The binder covered a largely hydrophobic surface of a bacterial Roadblock/LAMTOR2 domain-containing protein, where a helical face runs alongside an exposed β-strand edge.

Target sequence: MNRLLEKLNEIPGVLGSMVMTDDGIPVASRLSEEIDEECVAAFSSTARLAVNRTAMHCSGEEPEEVILEAEGGNLLLINLDGATLAVMTHAGLELNTGLLEIRSLARRLSGILEIRIS

Starting binder: MSFEEWFASIEEVLEAIARGGDLPEGTELVIEEVPIDPDGEIIRVIVRIYLEGKFVFQFYWDYPAPQ

Predicted structure:
């Protein structure tokens, strides 16, 4: 699991990554030392709940993938079926060039989590 | 800007949305739905957040159109 997070962080523009439970408990992370793991988990959990609530009113389904963009950076939240992958990027990232690789690594993480949980 | 500073600047709005409560004073939420493919099979929903008329952040996702 940590090896896949290391690979995520090698993608240009990725600042850090974390896998957490759907209720916001970190499972694994690769963050710089200045970033508080619990802060990322809490923010990502809150963001996911906000997005899911909004999506139920708009599209009627909880999204598998959402992108949050702000002046200070981007946060990608990807559903791993029982867990959430959070990927933090700097604000200037061209997501189209990296997003396919991020999705590929997310699928591999989901497969690992299913084996470990079962 | 550190991730923690970025998080603090938008956290109150996200918490309000998550709870389904009143947005912070001066906050406006604008929703757009746009097709992202030529055939209109994939719709992007974009939620933009403004505070006192100034853009603060947005989030978006894609979903398959019902038809």
């Amino acid at each position: 699991m940590n090896r896949l997070l290391e690979k995520l962080n090698e993608i240009p523009g990725v600042l850090g990554s974390m896998v957490m439970t759907d209720d916001g408990i970190p499972v694994a992370s690769r963050l710089s030392e200045e970033i508080d793991e619990e802060c990322v988990a809490a923010f990502s959990s809150t963001a996911r709940l906000a997005v899911n609530r909004t999506a139920m009113h708009c599209s009627g389904e909880e999204p598998e993938e959402v992108i949050l963009e702000a002046e200070g950076g981007n946060l990608l939240l990807i559903n791993l079926d029982g867990a959430t992958l959070a990927v933090m990027t700097h604000a200037g990232l061209e997501l189209n060039t990296g997003l396919l690789e991020i999705r590929s690594l997310a699928r591999r993480l989901s497969g690992i989590l299913e084996i470990r949980i079962s | 800007m550190s991730f923690e500073e970025w998080f603090a600047s938008i956290e109150e709005v996200l918490e309000a949305i998550a709870r389904g409560g009143d947005l912070p004073e001066g906050t406006e939420l604008v929703i757009e739905e746009v097709p992202i493919d030529p055939d209109g099979e994939i719709i992007r929903v974009i939620v933009r957040i403004y505070l006192e008329g100034k853009f603060v952040f947005q989030f978006y996702w894609d979903y398959p159109a019902p038809q």

The binder's first helix lay across target Phe43, Ala47 and Ala50, while its third strand paired with the target's strand at Ile67 and Glu69. Nothing was measured in the laboratory: every structure was modelled, and every effect was judged from a computed assessment of the interface. Each candidate was made from, and compared with, the best design so far, called the parent sequence. All mutations were in the binder.

## Candidate 1: F7Y

Binder Phe7, in the first helix, rested against target Cys39 and Phe43. Adding a hydroxyl with F7Y was predicted to be neutral, and the parent sequence was kept. Tyrosine held Phe43 but lost Cys39, suggesting that the latter contact mattered little.

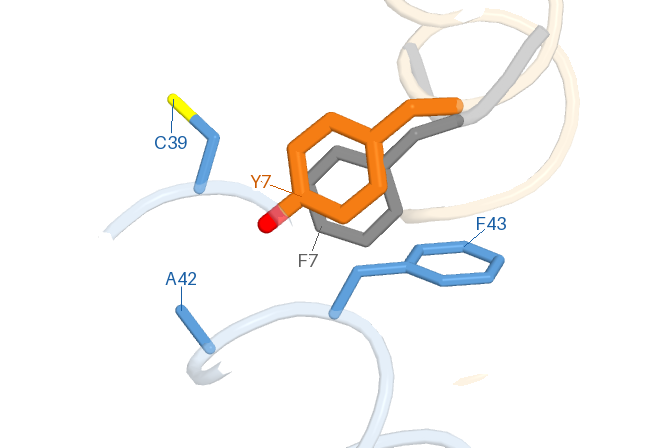
F7Y beside target Cys39, Ala42 and Phe43, with the old side chain gray, the new one orange and target residues blue. Only one of the repeated predictions is pictured each time, with dashes for its possible hydrogen bonds; only those that persist from model to model count as bonds in the text.

## Candidate 2: W6M and E11N

Both mutations fell in the first helix, where Trp6 spanned target Phe43, Leu68, Ala70, Gly72 and Gly73, and Glu11 had no stable contact. Predicted affinity increased, making this the parent sequence. Met6 kept only Ala70, Gly72 and Gly73, Asn11 grazed Phe43 and Thr46, and binder Phe3 gained target Gly73. A slimmer side chain may have let the helix settle, or removing a charge near Phe43 may have helped; neither mutation was isolated.

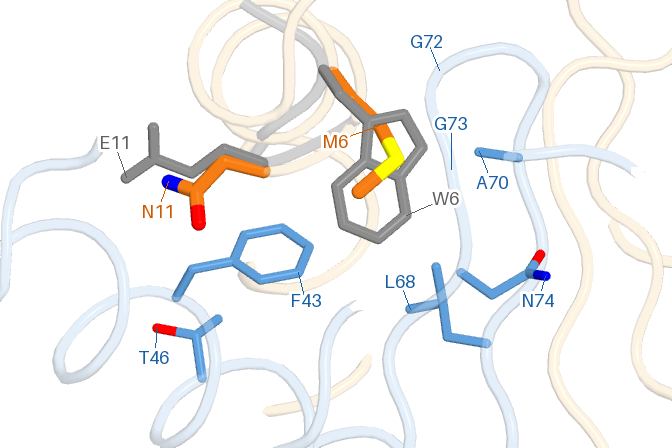
W6M and E11N with target Phe43, Thr46, Leu68, Ala70, Gly72 and Gly73.

## Candidate 3: F7M

In the new parent sequence, Phe7 touched target Cys39, Val40 and Phe43. F7M was predicted to be beneficial and was carried forward. Methionine retained Val40 and Phe43, while binder Met6 lost target Gly73. Since no contact was gained, the advantage may lie in fit, with a flexible hydrophobic chain adapting to this patch more easily than a rigid ring.

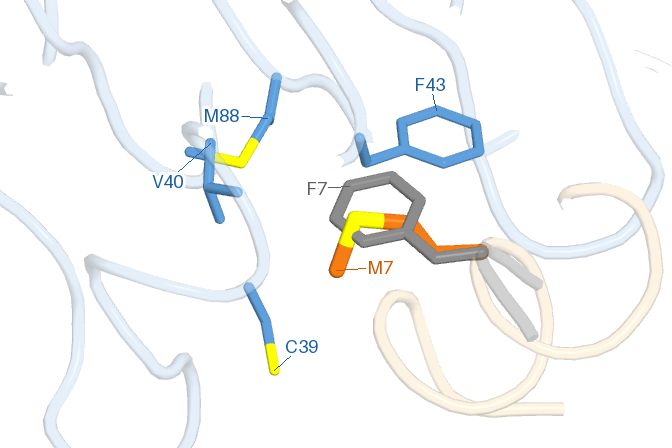
F7M among target Cys39, Val40, Phe43 and Met88.

## Candidate 4: M1E

The binder's N-terminal Met1 lay against target Gly72. M1E left predicted affinity essentially unchanged and was not retained. Glutamate only brushed Gly72, so close contact at this tip appeared dispensable.

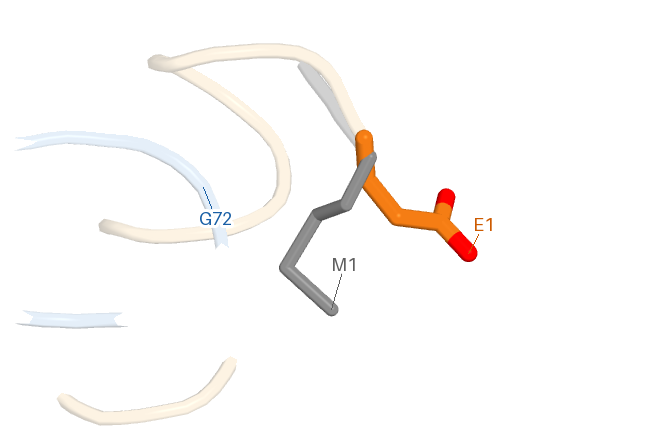
M1E near target Gly72.

## Candidate 5: M1E and F59Y

Here the mutation of Met1, the neighbor of target Gly72, was paired with one in the third strand, where Phe59 nestled among target Val51, Thr54, Val66 and Leu68. The pair was predicted to be neutral, and the parent sequence stood. Glu1 approached the similarly charged target Glu71. Tyr59 kept Val51 and Leu68, lost Val66 and hydrogen-bonded to Thr54, perhaps an even trade of nonpolar for polar contact.

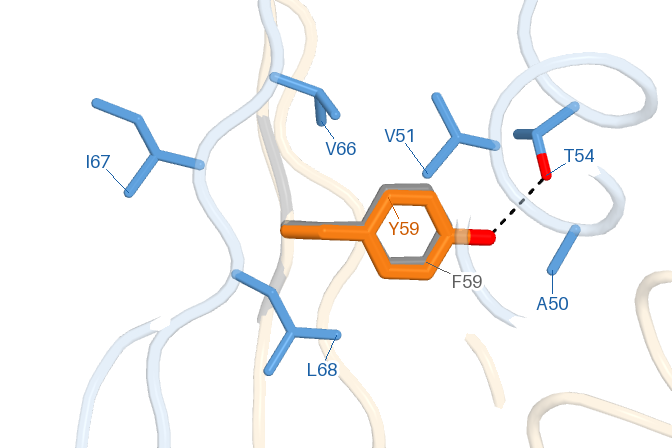
F59Y with target Val51, Thr54, Val66 and Leu68.

## Candidate 6: E41R and F59Y

E41R reversed the charge of a loop residue with no lasting target contact, while F59Y again altered the ring beside target Val51, Thr54, Val66 and Leu68. Predicted affinity hardly moved, and neither was adopted. Arg41 stayed off the target, and Tyr59 again exchanged Val66 for a hydrogen bond to Thr54, apparently without net gain.

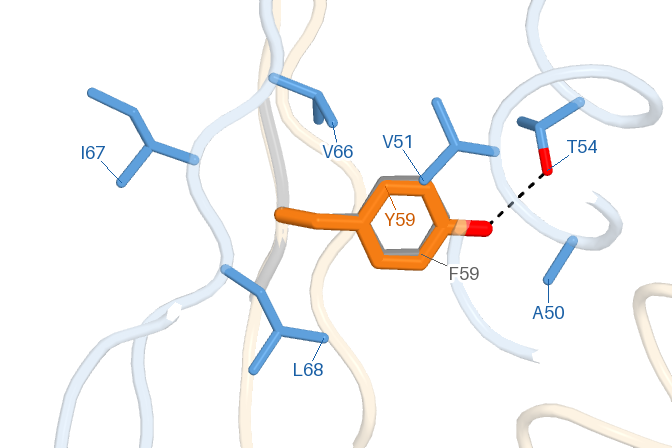
F59Y beside target Ala50, Val51, Thr54 and Leu68.

## Candidate 7: I17W

Ile17, late in the first helix, touched only target Ala50. With I17W, predicted affinity decreased, so the parent sequence remained. Tryptophan added Val51 and a hydrogen bond to Thr54, and binder Met6 and Leu14 picked up target Leu68 and Thr46, respectively. However, Leu14 lost target Leu68, Ile31 lost target Cys58, Phe59 lost target Thr54, and Glu4 neared the negative target Asp36. The bulky indole probably made its contacts by shifting its neighbors.

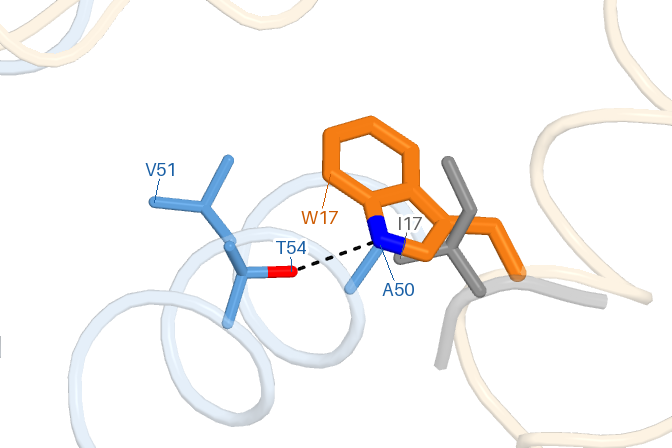
I17W against target Ala50, Val51 and Thr54.

## Candidate 8: S9R and F59Y

Ser9, in the first helix, had no consistent target contact, whereas Phe59 met target Val51, Thr54, Val66 and Leu68. Mutating both was expected to hurt, and the candidate was dropped. Tyr59 kept all those partners and hydrogen-bonded to Thr54. Arg9 found none, yet binder Met1, Phe3 and Ile10 lost target Gly72, Asn74 and Leu68, respectively. Earlier tolerance of F59Y cast suspicion on S9R, though the contacts did not reveal how it would act.

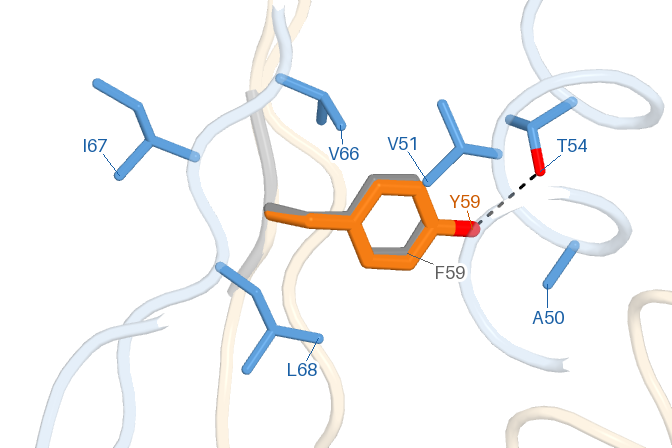
F59Y among target Val51, Thr54, Val66 and Leu68.

## Candidate 9: E4L and M7F

In the first helix, Glu4 touched target Ile35 and hydrogen-bonded to the backbone of Asp36, while Met7 covered Val40 and Phe43. The two mutations together were predicted to be deleterious and were discarded. Leu4, whose side chain cannot hydrogen-bond, merely skimmed Cys39, and Phe7 held only Phe43. Reversing F7M probably contributed, and the lost polar anchor may have too.

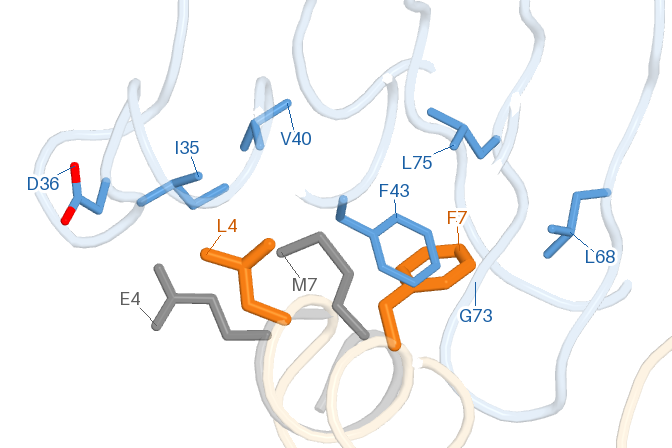
E4L and M7F with target Ile35, Asp36, Val40 and Phe43.

## Candidate 10: M1E and E28R

Met1 bordered target Gly72, and Glu28, in the first strand, had no regular partner on the target. Changing both had no appreciable effect on predicted affinity, leaving the parent sequence in place. Arg28 stayed clear, and Glu1 again neared target Glu71, where a mobile, solvated terminus may soften the repulsion.

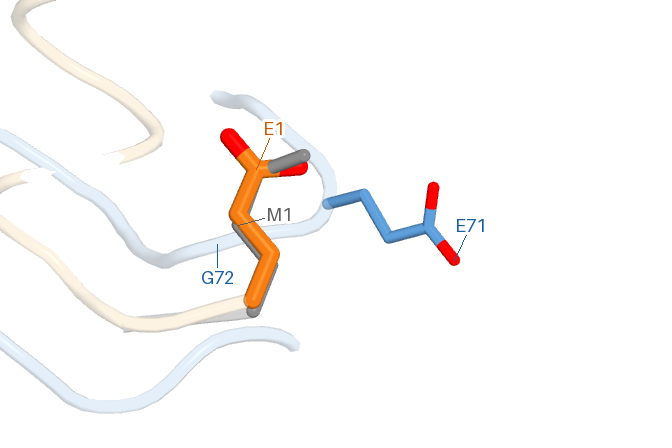
M1E near target Glu71 and Gly72.

## Candidate 11: F59Y

This candidate changed only Phe59, the ring set among target Val51, Thr54, Val66 and Leu68. F59Y was predicted to be neutral and was not kept. Tyrosine preserved those contacts and hydrogen-bonded to Thr54, a gain possibly offset by the cost of taking its hydroxyl out of water. This further implicated S9R in candidate 8.

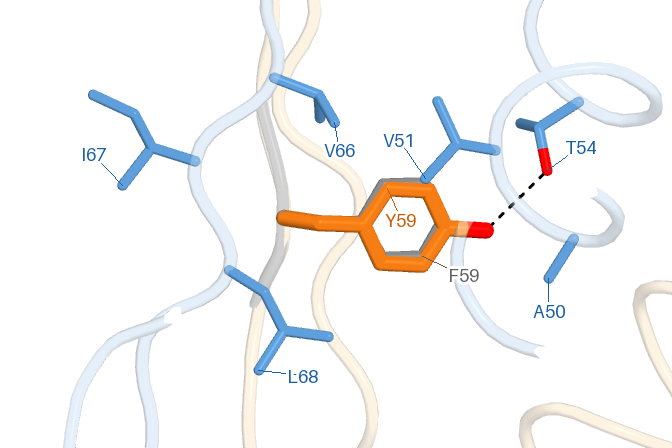
F59Y surrounded by target Val51, Thr54, Val66 and Leu68.

## Candidate 12: D39E

Binder Asp39 sat in a loop without persistent target contact. D39E was expected neither to help nor to hurt, and the parent sequence stayed. The longer acid likewise made no steady contact, which probably explained the indifference.

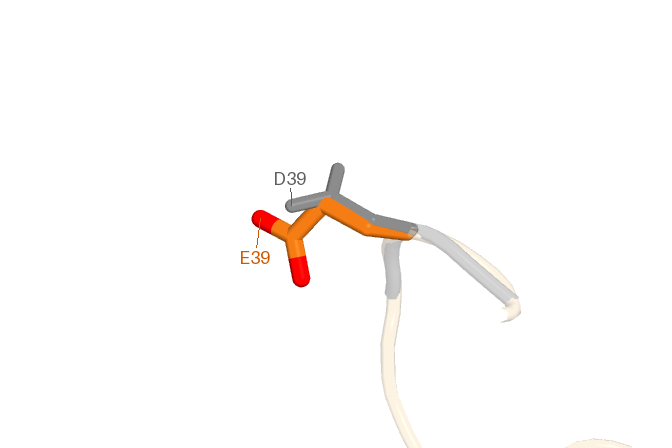
D39E, with no target residue near enough to draw.

## Candidate 13: L51H

Leu51, in the binder's second strand, did not engage the target consistently. Predicted affinity was about level after L51H, which was set aside. Histidine also stayed out of the interface, so its added polarity presumably had little to act on.

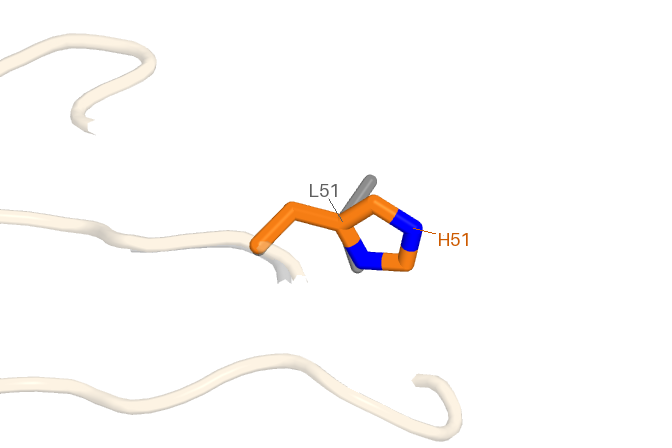
L51H, with no target residue close enough to show.

## Candidate 14: S2T and Q58P

Ser2, near the N-terminus, just reached target Gly72. Gln58, in the third strand, hydrogen-bonded to target Glu69 through both backbone and side chain. With both mutated, predicted affinity decreased sharply, and the candidate was rejected.

Thr2 lost Gly72. Pro58 still touched Glu69 and kept a backbone hydrogen bond, but lost the side-chain one. Binder Phe57 and Trp61 gained target Glu69 and Val51, respectively, while Met1 and Met6 left target Gly72 and Ile10 left target Leu68. Proline lacks a backbone NH and suits β-strands poorly, so distorted pairing was the likely cause.

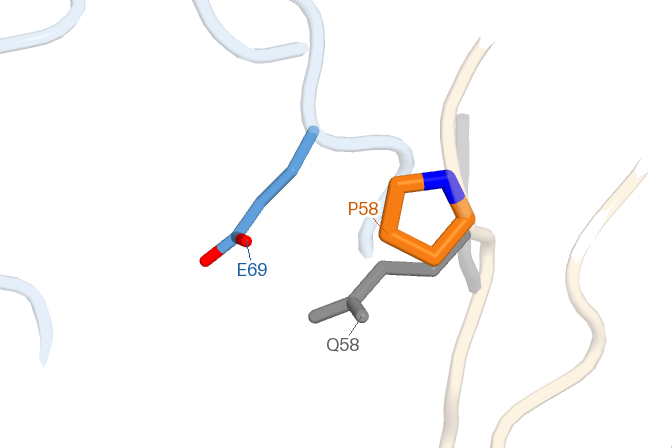
Q58P opposite target Glu69.

## Candidate 15: M7V and N11S

Met7 lay on target Val40 and Phe43, and Asn11, a helical turn away, also leaned on Phe43. Shortening both was expected to hurt, so the parent sequence was retained. Val7 touched Cys39 and Phe43, while Ser11 scarcely reached Phe43. Binder Phe3 moved from target Gly73 and Asn74 toward Val40 and Phe43, and Glu4 lost its hydrogen bond to target Asp36. The smaller pair may have left a gap that repositioned the helix.

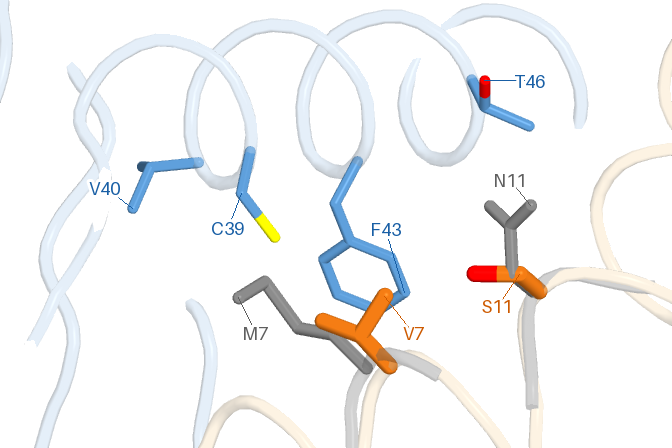
M7V and N11S beside target Cys39, Val40, Phe43 and Thr46.

## Candidate 16: S2T

Ser2, in glancing contact with target Gly72, was now mutated alone. S2T was predicted to be neutral and was not adopted. Threonine made the same faint contact, pointing to Q58P as the main cause of the large decrease in candidate 14.

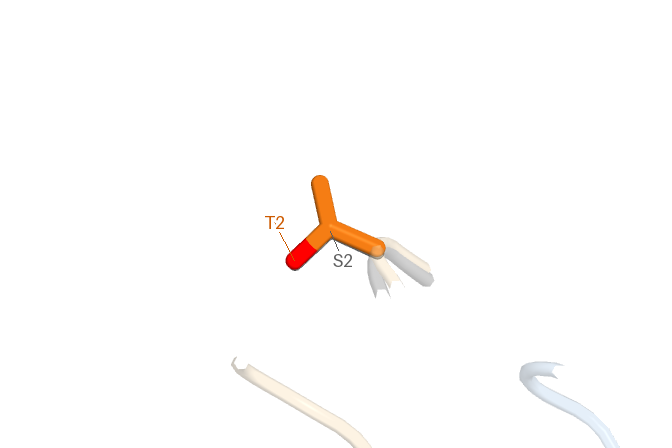
S2T, with no target residue within drawing distance.

## Candidate 17: M7K and F59L

Met7 contacted target Val40 and Phe43, while Phe59 filled the space among Val51, Thr54, Val66 and Leu68. Replacing both decreased predicted affinity, and the parent sequence was kept. Lys7 held only Phe43, and Leu59 only Val51 and Leu68. Binder Trp61 gained target Val51, but Met1 lost target Gly72 and Phe3 lost target Gly73 and Asn74. A charge on a hydrophobic patch, an underfilled pocket, or both could have been responsible.

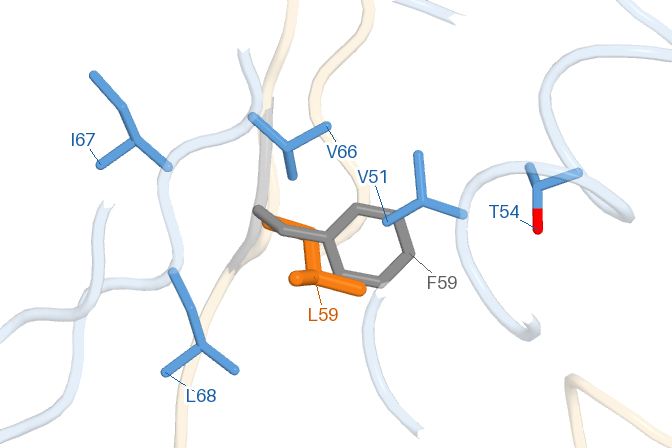
F59L with target Val51, Thr54, Val66 and Leu68.

## What the predictions favored

The best design was candidate 3, carrying W6M, F7M and E11N. Its interface was confidently modelled, and its predicted affinity exceeded that of the starting binder.

Final binder: MSFEEMMASINEVLEAIARGGDLPEGTELVIEEVPIDPDGEIIRVIVRIYLEGKFVFQFYWDYPAPQ

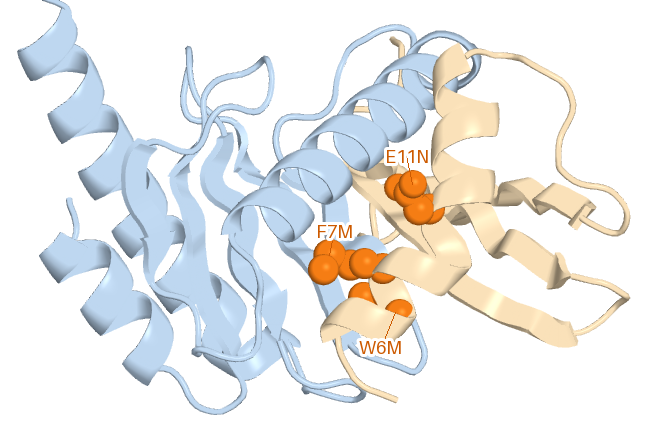
The final complex, with the target pale blue, the binder pale orange and the side chains changed by W6M, F7M and E11N as orange spheres.

On the helical side, the predictions favored flexible hydrophobic coverage of target Val40 and Phe43. Methionine at binder position 7 outperformed phenylalanine, while valine and lysine appeared only in pairs expected to hurt. Met6 and Asn11 were favored jointly. Phe3, Ile10 and Leu14 supplied further nonpolar contact, and Glu4 a hydrogen bond to the backbone of target Asp36, though none was tested alone.

On the strand side, the models favored regular pairing with target Ile67 and Glu69 through binder Tyr60 and Gln58, and either phenylalanine or tyrosine at position 59. Trp61, never varied, covered the neighboring target surface around Thr54 and Cys58. Mutations at binder positions 1, 2, 28, 39, 41 and 51 brought no predicted gain. The predictions argued against proline in the pairing strand, tryptophan at position 17 and, less directly, arginine at position 9.